Substitutions at an antibody interface with VacJ

The site considered on VacJ is rich in glutamate and aspartate, with nonpolar side chains scattered among its loops and helices. An antibody Fv that covers it must replace the water around carboxylates and exposed backbone while also fitting the hydrophobic surface between them. All structures and outcomes here are computed, and none comes from an experiment.

Target sequence: MKLLNRSALSVKPTQAFVDWINSLEPTVGEDDLTLDDVERESTVYLIPEMDTPEALAAYVRERHLDLLETELRGWEEDSRQWPEPLDWALFEQFLIVEHSYLALDLDDEVPMEISEIDDELLLETDED

Starting Fv: VH: QITLKESGPTLVKPTQTLTLTCTVSGFFFKYANYHWIRQPPGKALEWLGVILVLGTTDYNAAFMSRLTITKDNSKNQVVLTMNNMDPVDTATYYCARGQFRKNYFDYWGQGTLVTVSS VL: DIQMTQSPSSLSASVGDRVTITCKASQDIDDYLAWYQQKPGKAPKLLIYDASSRYTGVPDRFSGSGYGTDFTFTISSLQPEDIATYFCQQYNEFPLTFGQGTKLEIK

Folding the sequences together gives this model.
């Protein structure tokens, strides 16, 4: 068991977020998803360890657009289809954030591997 | 950014079962539809089937009796199984990604050529 | 099943020319049509979705139009790197189906 120098944010959808997912223009495919369906696929974000609840709240406030855009992009890469404006009010409407101070790696056998997310969106990093 | 890569045997004998694995790298594997598409040498693309976000499948009727698509979210893998291979099934096999509601293919694997011969 | 028919099957043009390729669906598919570029030995690459929307990073010279059954793909000023085969694909219903392709060559 290995201790990480990170805490975790568990980011969960609200019904409002699921309603937006289901509002995306349908073609042939899946019927509407439920909140339970989307929650099963929730993402955990590793963050720096925070000394106080105030520091955590400030960190979430600082990073809320990064979280919101990441979650929106997972379901629709075309940002023209995203709701507007992207702001704190929309973040609070769409996402529930739960904090865990302690993050542990239970895998004794395989070392954690870390990869950079390819930023082809920037297009200036051709040789990544 | 999402990367897809097909792996599996490149030579299969007639009547054997083909198993191909598509490994998806990057985030949001779980939020998309994954398709298998093939292209016989010098011919048009042929859609085989899809596995949707919740694991429901839809298959091209021409292959439905011998085709299975499964996925394993814990491994970010989509698996094609195709029974009773025949030389006419020789093709390049691609996995491709469609978004939740839209089944145009924004990401493709590089493809793997599968030759079916004695 | 929806049959997608492309024309022409091959096309030869000079750098700088305007190139037009058409795709016809055997039934109404609204605007649920995509265009792909495929270079030899490579997977297709998405250019246009929803008949007229350019995918992220696709140059302005590529465009599409149409609704219903008749669709058009245009390269406004042909570049040497545009040598490829171009395919349309419908996603109105399963099975998803492709045009037979148009091979584009430079004179």
């Amino acid at each position: 068991m290995k201790l990480l120098n990170r805490s975790a944010l568990s980011v969960k959808p609200t019904q409002a977020f699921v309603d937006w997912i289901n509002s995306l223009e349908p073609t042939v495919g899946e019927d509407d998803l439920t909140l339970d369906d989307v929650e099963r696929e929730s993402t955990v974000y590793l963050i720096p360890e925070m000394d106080t609840p105030e520091a955590l709240a400030a960190y979430v406030r600082e990073r809320h657009l990064d979280l919101l855009e990441t979650e929106l992009r997972g379901w629709e890469e075309d940002s023209r289809q995203w709701p507007e404006p992207l702001d704190w009010a929309l973040f609070e409407q769409f996402l529930i954030v739960e904090h865990s101070y302690l993050a542990l790696d239970l895998d004794d056998e395989v070392p954690m591997e870390i990869s950079e997310i390819d930023d082809e969106l920037l297009l200036e990093t051709d040789e990544d | 950014q999402i990367t897809l890569k097909e792996s599996g045997p490149t030579l299969v004998k007639p009547t054997q079962t083909l198993t191909l694995t598509c490994t998806v790298s990057g985030f949001f594997f779980k939020y998309a539809n994954y398709h298998w598409i093939r292209q016989p040498p010098g011919k048009a693309l042929e859609w085989l089937g899809v596995i949707l976000v919740l694991g429901t499948t839809d298959y091209n009727a021409a292959f439905m009796s011998r085709l299975t698509i499964t996925k394993d979210n814990s491994k970010n893998q989509v698996v094609l199984t195709m029974n009773n291979m025949d030389p006419v099934d020789t093709a390049t096999y691609y996995c491709a990604r469609g978004q939740f509601r839209k089944n145009y293919f924004d990401y493709w694997g590089q493809g793997t050529l599968v030759t079916v011969s004695s | 099943d929806i049959q997608m028919t492309q024309s022409p099957s091959s096309l030869s043009a000079s750098v700088g020319d305007r190139v037009t390729i058409t795709c016809k669906a055997s039934q109404d598919i609204d605007d649920y049509l995509a265009w792909y570029q495929q270079k030899p030995g490579k997977a297709p690459k998405l250019l246009i979705y929803d008949a007229s929307s350019r995918y992220t990073g696709v140059p302005d010279r590529f465009s599409g139009s149409g609704y219903g059954t008749d669709f058009t793909f245009t390269i406004s000023s042909l570049q040497p790197e545009d040598i490829a085969t171009y395919f349309c694909q419908q996603y109105n219903e399963f099975p998803l189906t492709f045009g037979q392709g148009t091979k584009l060559e430079i004179k």

Numbering is sequential along each chain. Antibody residues are marked heavy or light, and unmarked residues belong to VacJ. Each candidate is built on, and compared with, the best design so far, called the template.

1. Light F94H replaces a CDR-L3 phenylalanine that rests against V28 and G29. Predicted binding is stronger, and the candidate becomes the template. Histidine keeps only the V28 contact. Elsewhere, heavy N33 gains a hydrogen bond to E30 as heavy L54 loses one, and heavy Q99 bonds to the backbone of R73 and G74. The benefit may come from this wider adjustment.

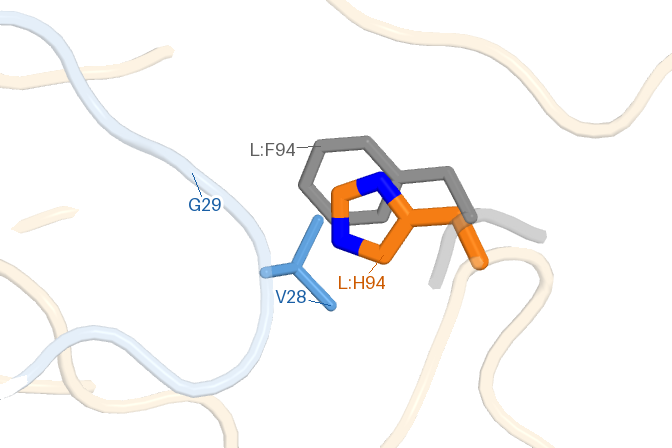
Light F94H beside V28 and G29, with the old side chain gray, the new one orange and target residues blue. In every panel, a dashed line is a polar contact in that particular model; the discussion ignores those that don't recur across predictions.

2. Heavy F100Y adds a hydroxyl to the CDR-H3 ring nestled among I21, E30, L33 and W75. The substitution is predicted to weaken binding and is dropped. Tyrosine keeps these neighbours and bonds to the D31 backbone, but hydrogen bonds from heavy R101 to the E30 backbone and light Y49 to R80 disappear. A polar group may be costly in this largely hydrophobic pocket.

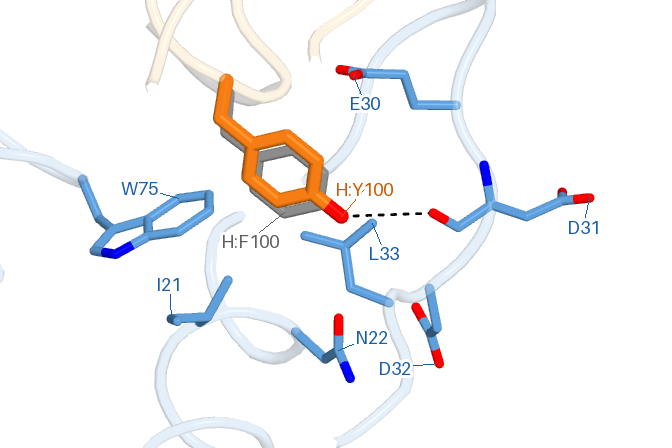
Heavy F100Y among I21, E30, D31, L33 and W75.

3. Heavy R101M is paired with light Y91S. The CDR-H3 arginine forms a salt bridge with D32 and hydrogen bonds to the backbone of N22, L24 and E30, while the CDR-L3 tyrosine contacts T27. Predicted binding is far weaker, so the template stands. The complex cannot be modelled reliably. Methionine lacks arginine's charge and donor groups, a plausible cause, although the two substitutions are not separated here.

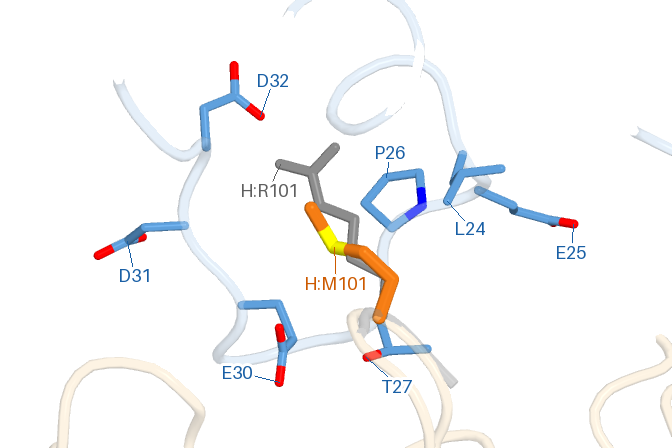
Heavy R101M with L24, P26, E30 and D32.

4. Light Y55F and light N92Q alter residues that only graze the target, the first at E77 and the second at T27 and V28. The pair is predicted to be neutral and is not retained. Phenylalanine has no persistent contact and glutamine stays marginal, suggesting that little depends on the groups changed.

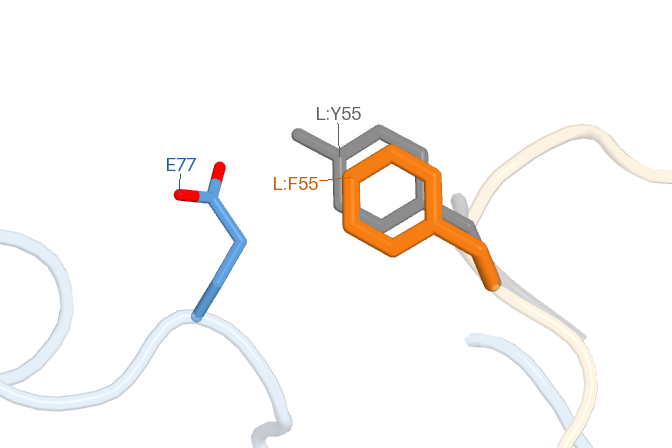
Light Y55F near E77.

5. Heavy Y31W accompanies light E93V. The CDR-H1 tyrosine bonds to the E41 backbone and lies against G74 and W75, whereas the CDR-L3 glutamate just brushes V28. Predicted binding is essentially unchanged, and the template is kept. Tryptophan loses the hydrogen bond and contacts V38, E41 and W75, while valine remains peripheral. New packing may offset the lost bond.

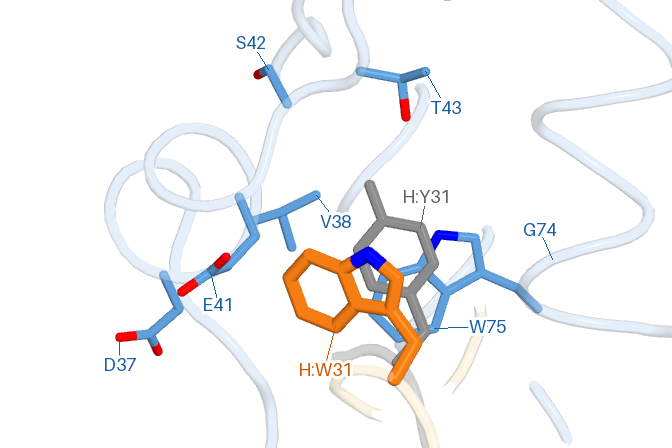
Heavy Y31W with V38, E41, G74 and W75.

6. Heavy R101K exchanges the cation that engages D32 and the backbone of N22, L24 and E30. This candidate is expected to be a weaker binder and is set aside. Lysine preserves the salt bridge and the bonds to N22 and L24, but its side chain misses the E30 backbone, and light Y49 releases R80. Charge alone seems insufficient, probably because arginine's branched guanidinium can span more backbone carbonyls.

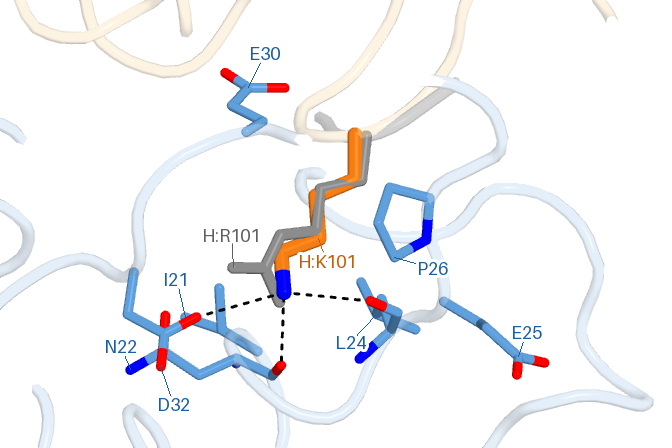
Heavy R101K with N22, L24, E30 and D32.

7. Light T56N changes a CDR-L2 threonine in faint contact with E77, L123 and E124. The predicted effect is neutral, and threonine stays. Asparagine settles against E77, but this contact at the rim apparently adds little.

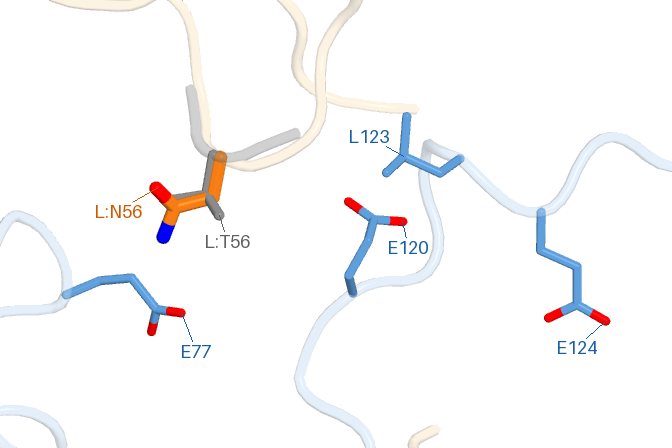
Light T56N near E77, L123 and E124.

8. Heavy K30G removes a CDR-H1 lysine that lies along E41 and bonds to the backbone of E41 and S42. The substitution is predicted to boost binding and enters the template. Glycine scarcely reaches E41, heavy V53 gains contact with L33, and heavy F27 leaves T70. These contacts do not readily explain the gain, though glycine may let the loop adopt a more favorable conformation.

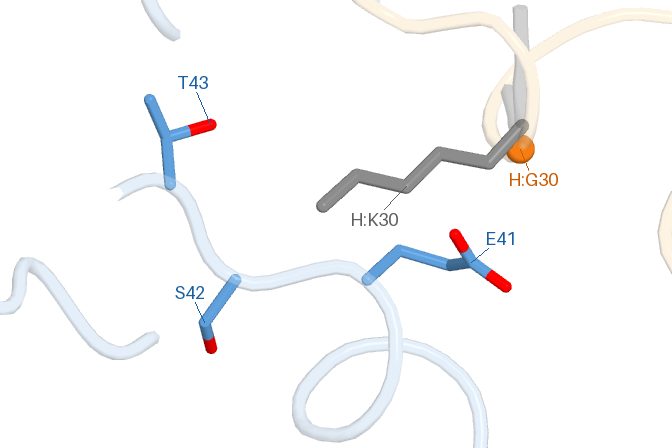
Heavy K30G beside E41, S42 and T43.

9. Light S53T adds a methyl group to a CDR-L2 serine at the fringe of R80. Predicted binding stays about level, leaving the template as it is. Threonine makes the same glancing contact, so the methyl probably finds nothing to engage.

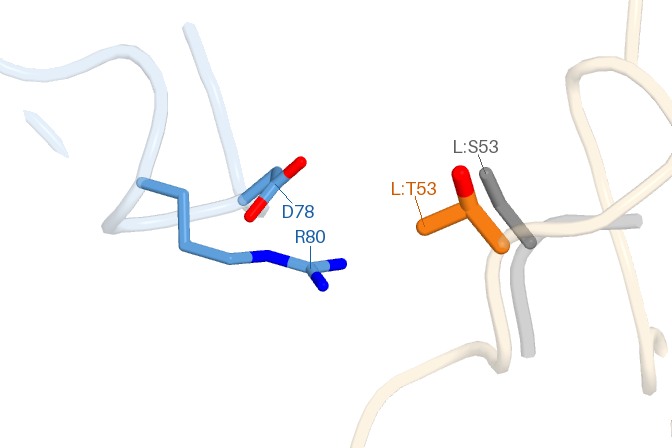
Light S53T near D78 and R80.

10. Heavy D58Y is combined with heavy F100Y. The CDR-H2 aspartate has no lasting target contact, while the phenylalanine sits among I21, E30, L33 and W75. The combination is predicted to be deleterious and is discarded. Heavy Y58 bonds to the G29 backbone, and heavy Y100 to N22 and the D31 backbone. However, heavy R101 loses its bond to the E30 backbone and light Y91 parts from T27. Candidate 2 makes heavy F100Y the likelier cause.

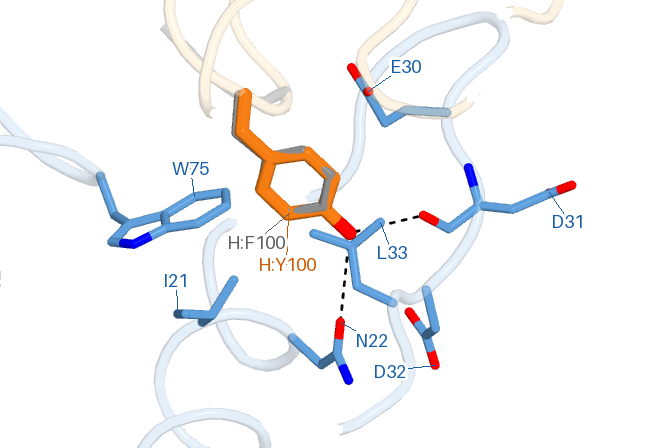
Heavy F100Y with I21, N22, D31, L33 and W75.

11. Heavy Q99W replaces a CDR-H3 glutamine that bonds to the backbone of R73, G74 and E77 and leans on E76. It is predicted to diminish binding sharply, and glutamine is retained. No dependable arrangement of the complex emerges. The bulky indole probably cannot fit here or reproduce the amide's hydrogen bonds.

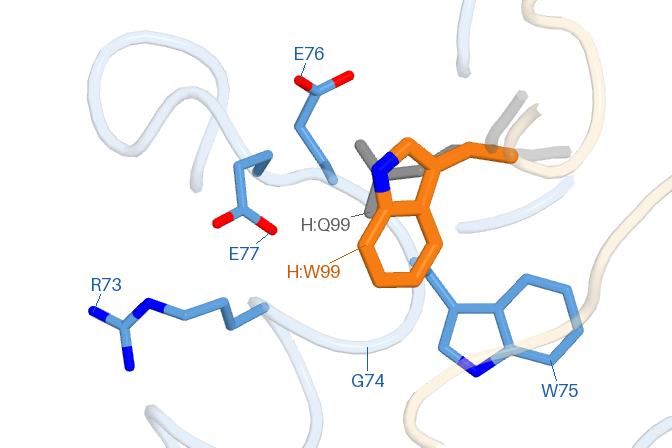
Heavy Q99W with R73, G74, E76 and E77.

12. Heavy F100Y returns alone, in the pocket formed by I21, E30, L33 and W75, now on the template containing heavy G30. Predicted binding is again weaker, and phenylalanine stays. Tyrosine keeps the packing and bonds to N22 and the D31 backbone, with no losses elsewhere. The contacts thus leave the result unexplained, but the new bonds may not repay the cost of stripping water from the hydroxyl.

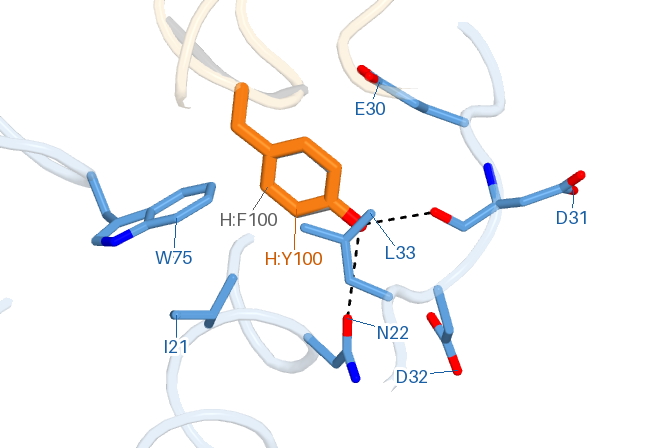
Heavy F100Y amid I21, N22, E30, D31, L33 and W75.

13. Heavy Y31R comes with light E93S. In this template the tyrosine contacts E41, G74 and W75 and bonds to E71, while the glutamate only skims V28. The pair is predicted to strengthen binding, and both are carried forward. Arginine preserves the packing, forms a salt bridge with E71 and bonds to T43 and the E41 backbone, although heavy N73 loses a bond to E41. Serine stays peripheral. A long cation plausibly suits this acidic patch, but neither substitution is tested alone.

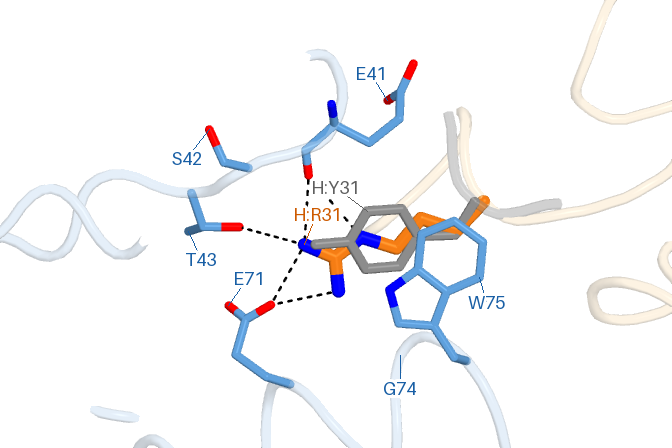
Heavy Y31R with E41, T43, E71, G74 and W75.

14. Heavy R101G deletes the side chain that pairs with D32, covers P26 and bonds to the backbone of N22, L24 and E30. The candidate is expected to be a much weaker binder and is rejected. Glycine keeps only a main-chain bond to E30, the antibody shifts on the target, and light Y91 loses its packing against T27. The arginine therefore appears to anchor this target loop.

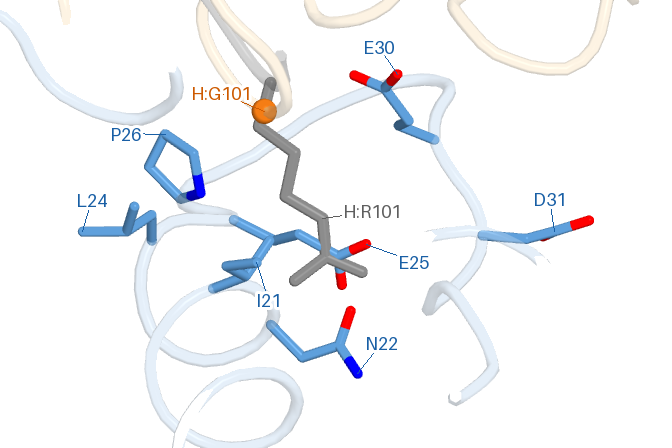
Heavy R101G with N22, L24, P26 and E30.

15. Heavy Q99K puts a cation where glutamine now bonds to the backbone of R73 and E77 and rests against E76 and E77. Predicted binding is far weaker, and the template is unchanged. Lysine keeps the R73 bond and forms a salt bridge with E77, but the E77 backbone bond and the packing are lost, as is the contact of heavy F28 with T70. Together with candidate 11, this suggests that the amide's fit matters more than charge or bulk.

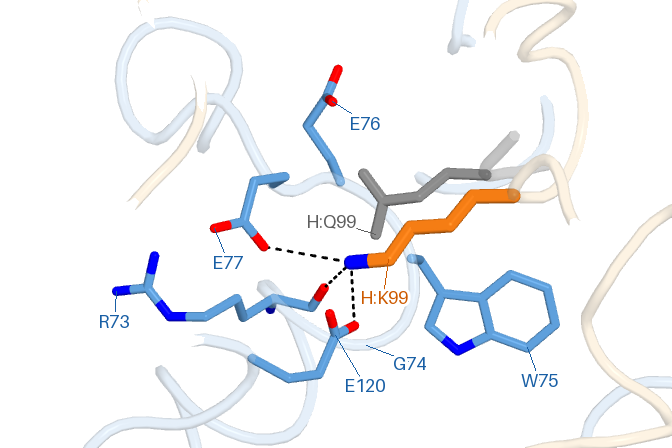
Heavy Q99K with R73, E76 and E77.

The best design is candidate 13, which carries heavy K30G, heavy Y31R, light E93S and light F94H. Its predicted binding is far stronger than that of the starting Fv, and its interface is modelled with confidence.

Final Fv: VH: QITLKESGPTLVKPTQTLTLTCTVSGFFFGRANYHWIRQPPGKALEWLGVILVLGTTDYNAAFMSRLTITKDNSKNQVVLTMNNMDPVDTATYYCARGQFRKNYFDYWGQGTLVTVSS VL: DIQMTQSPSSLSASVGDRVTITCKASQDIDDYLAWYQQKPGKAPKLLIYDASSRYTGVPDRFSGSGYGTDFTFTISSLQPEDIATYFCQQYNSHPLTFGQGTKLEIK

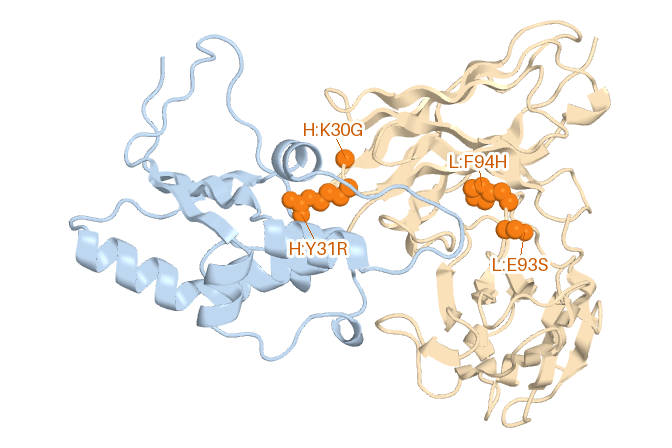
The final complex, with VacJ pale blue, the Fv pale orange and side chains that differ from the start as orange spheres.

The predictions favor an interface carried by CDR-H3: glutamine at heavy 99 for the backbone around R73 and E77, phenylalanine at heavy 100 for the I21, L33 and W75 pocket, and arginine at heavy 101 for D32 and nearby carbonyls. Around this core they favor glycine at heavy 30, histidine at light 94, and arginine at heavy 31 facing E71, the last tested together with serine at light 93. Conservative changes along CDR-L2 make little predicted difference. The predictions argue against a hydroxyl at heavy 100, a smaller or uncharged residue at heavy 101, and a bulky ring or lysine at heavy 99. Even on this acidic surface, added positive charge appears useful only where it preserves packing and hydrogen bonds to the target backbone.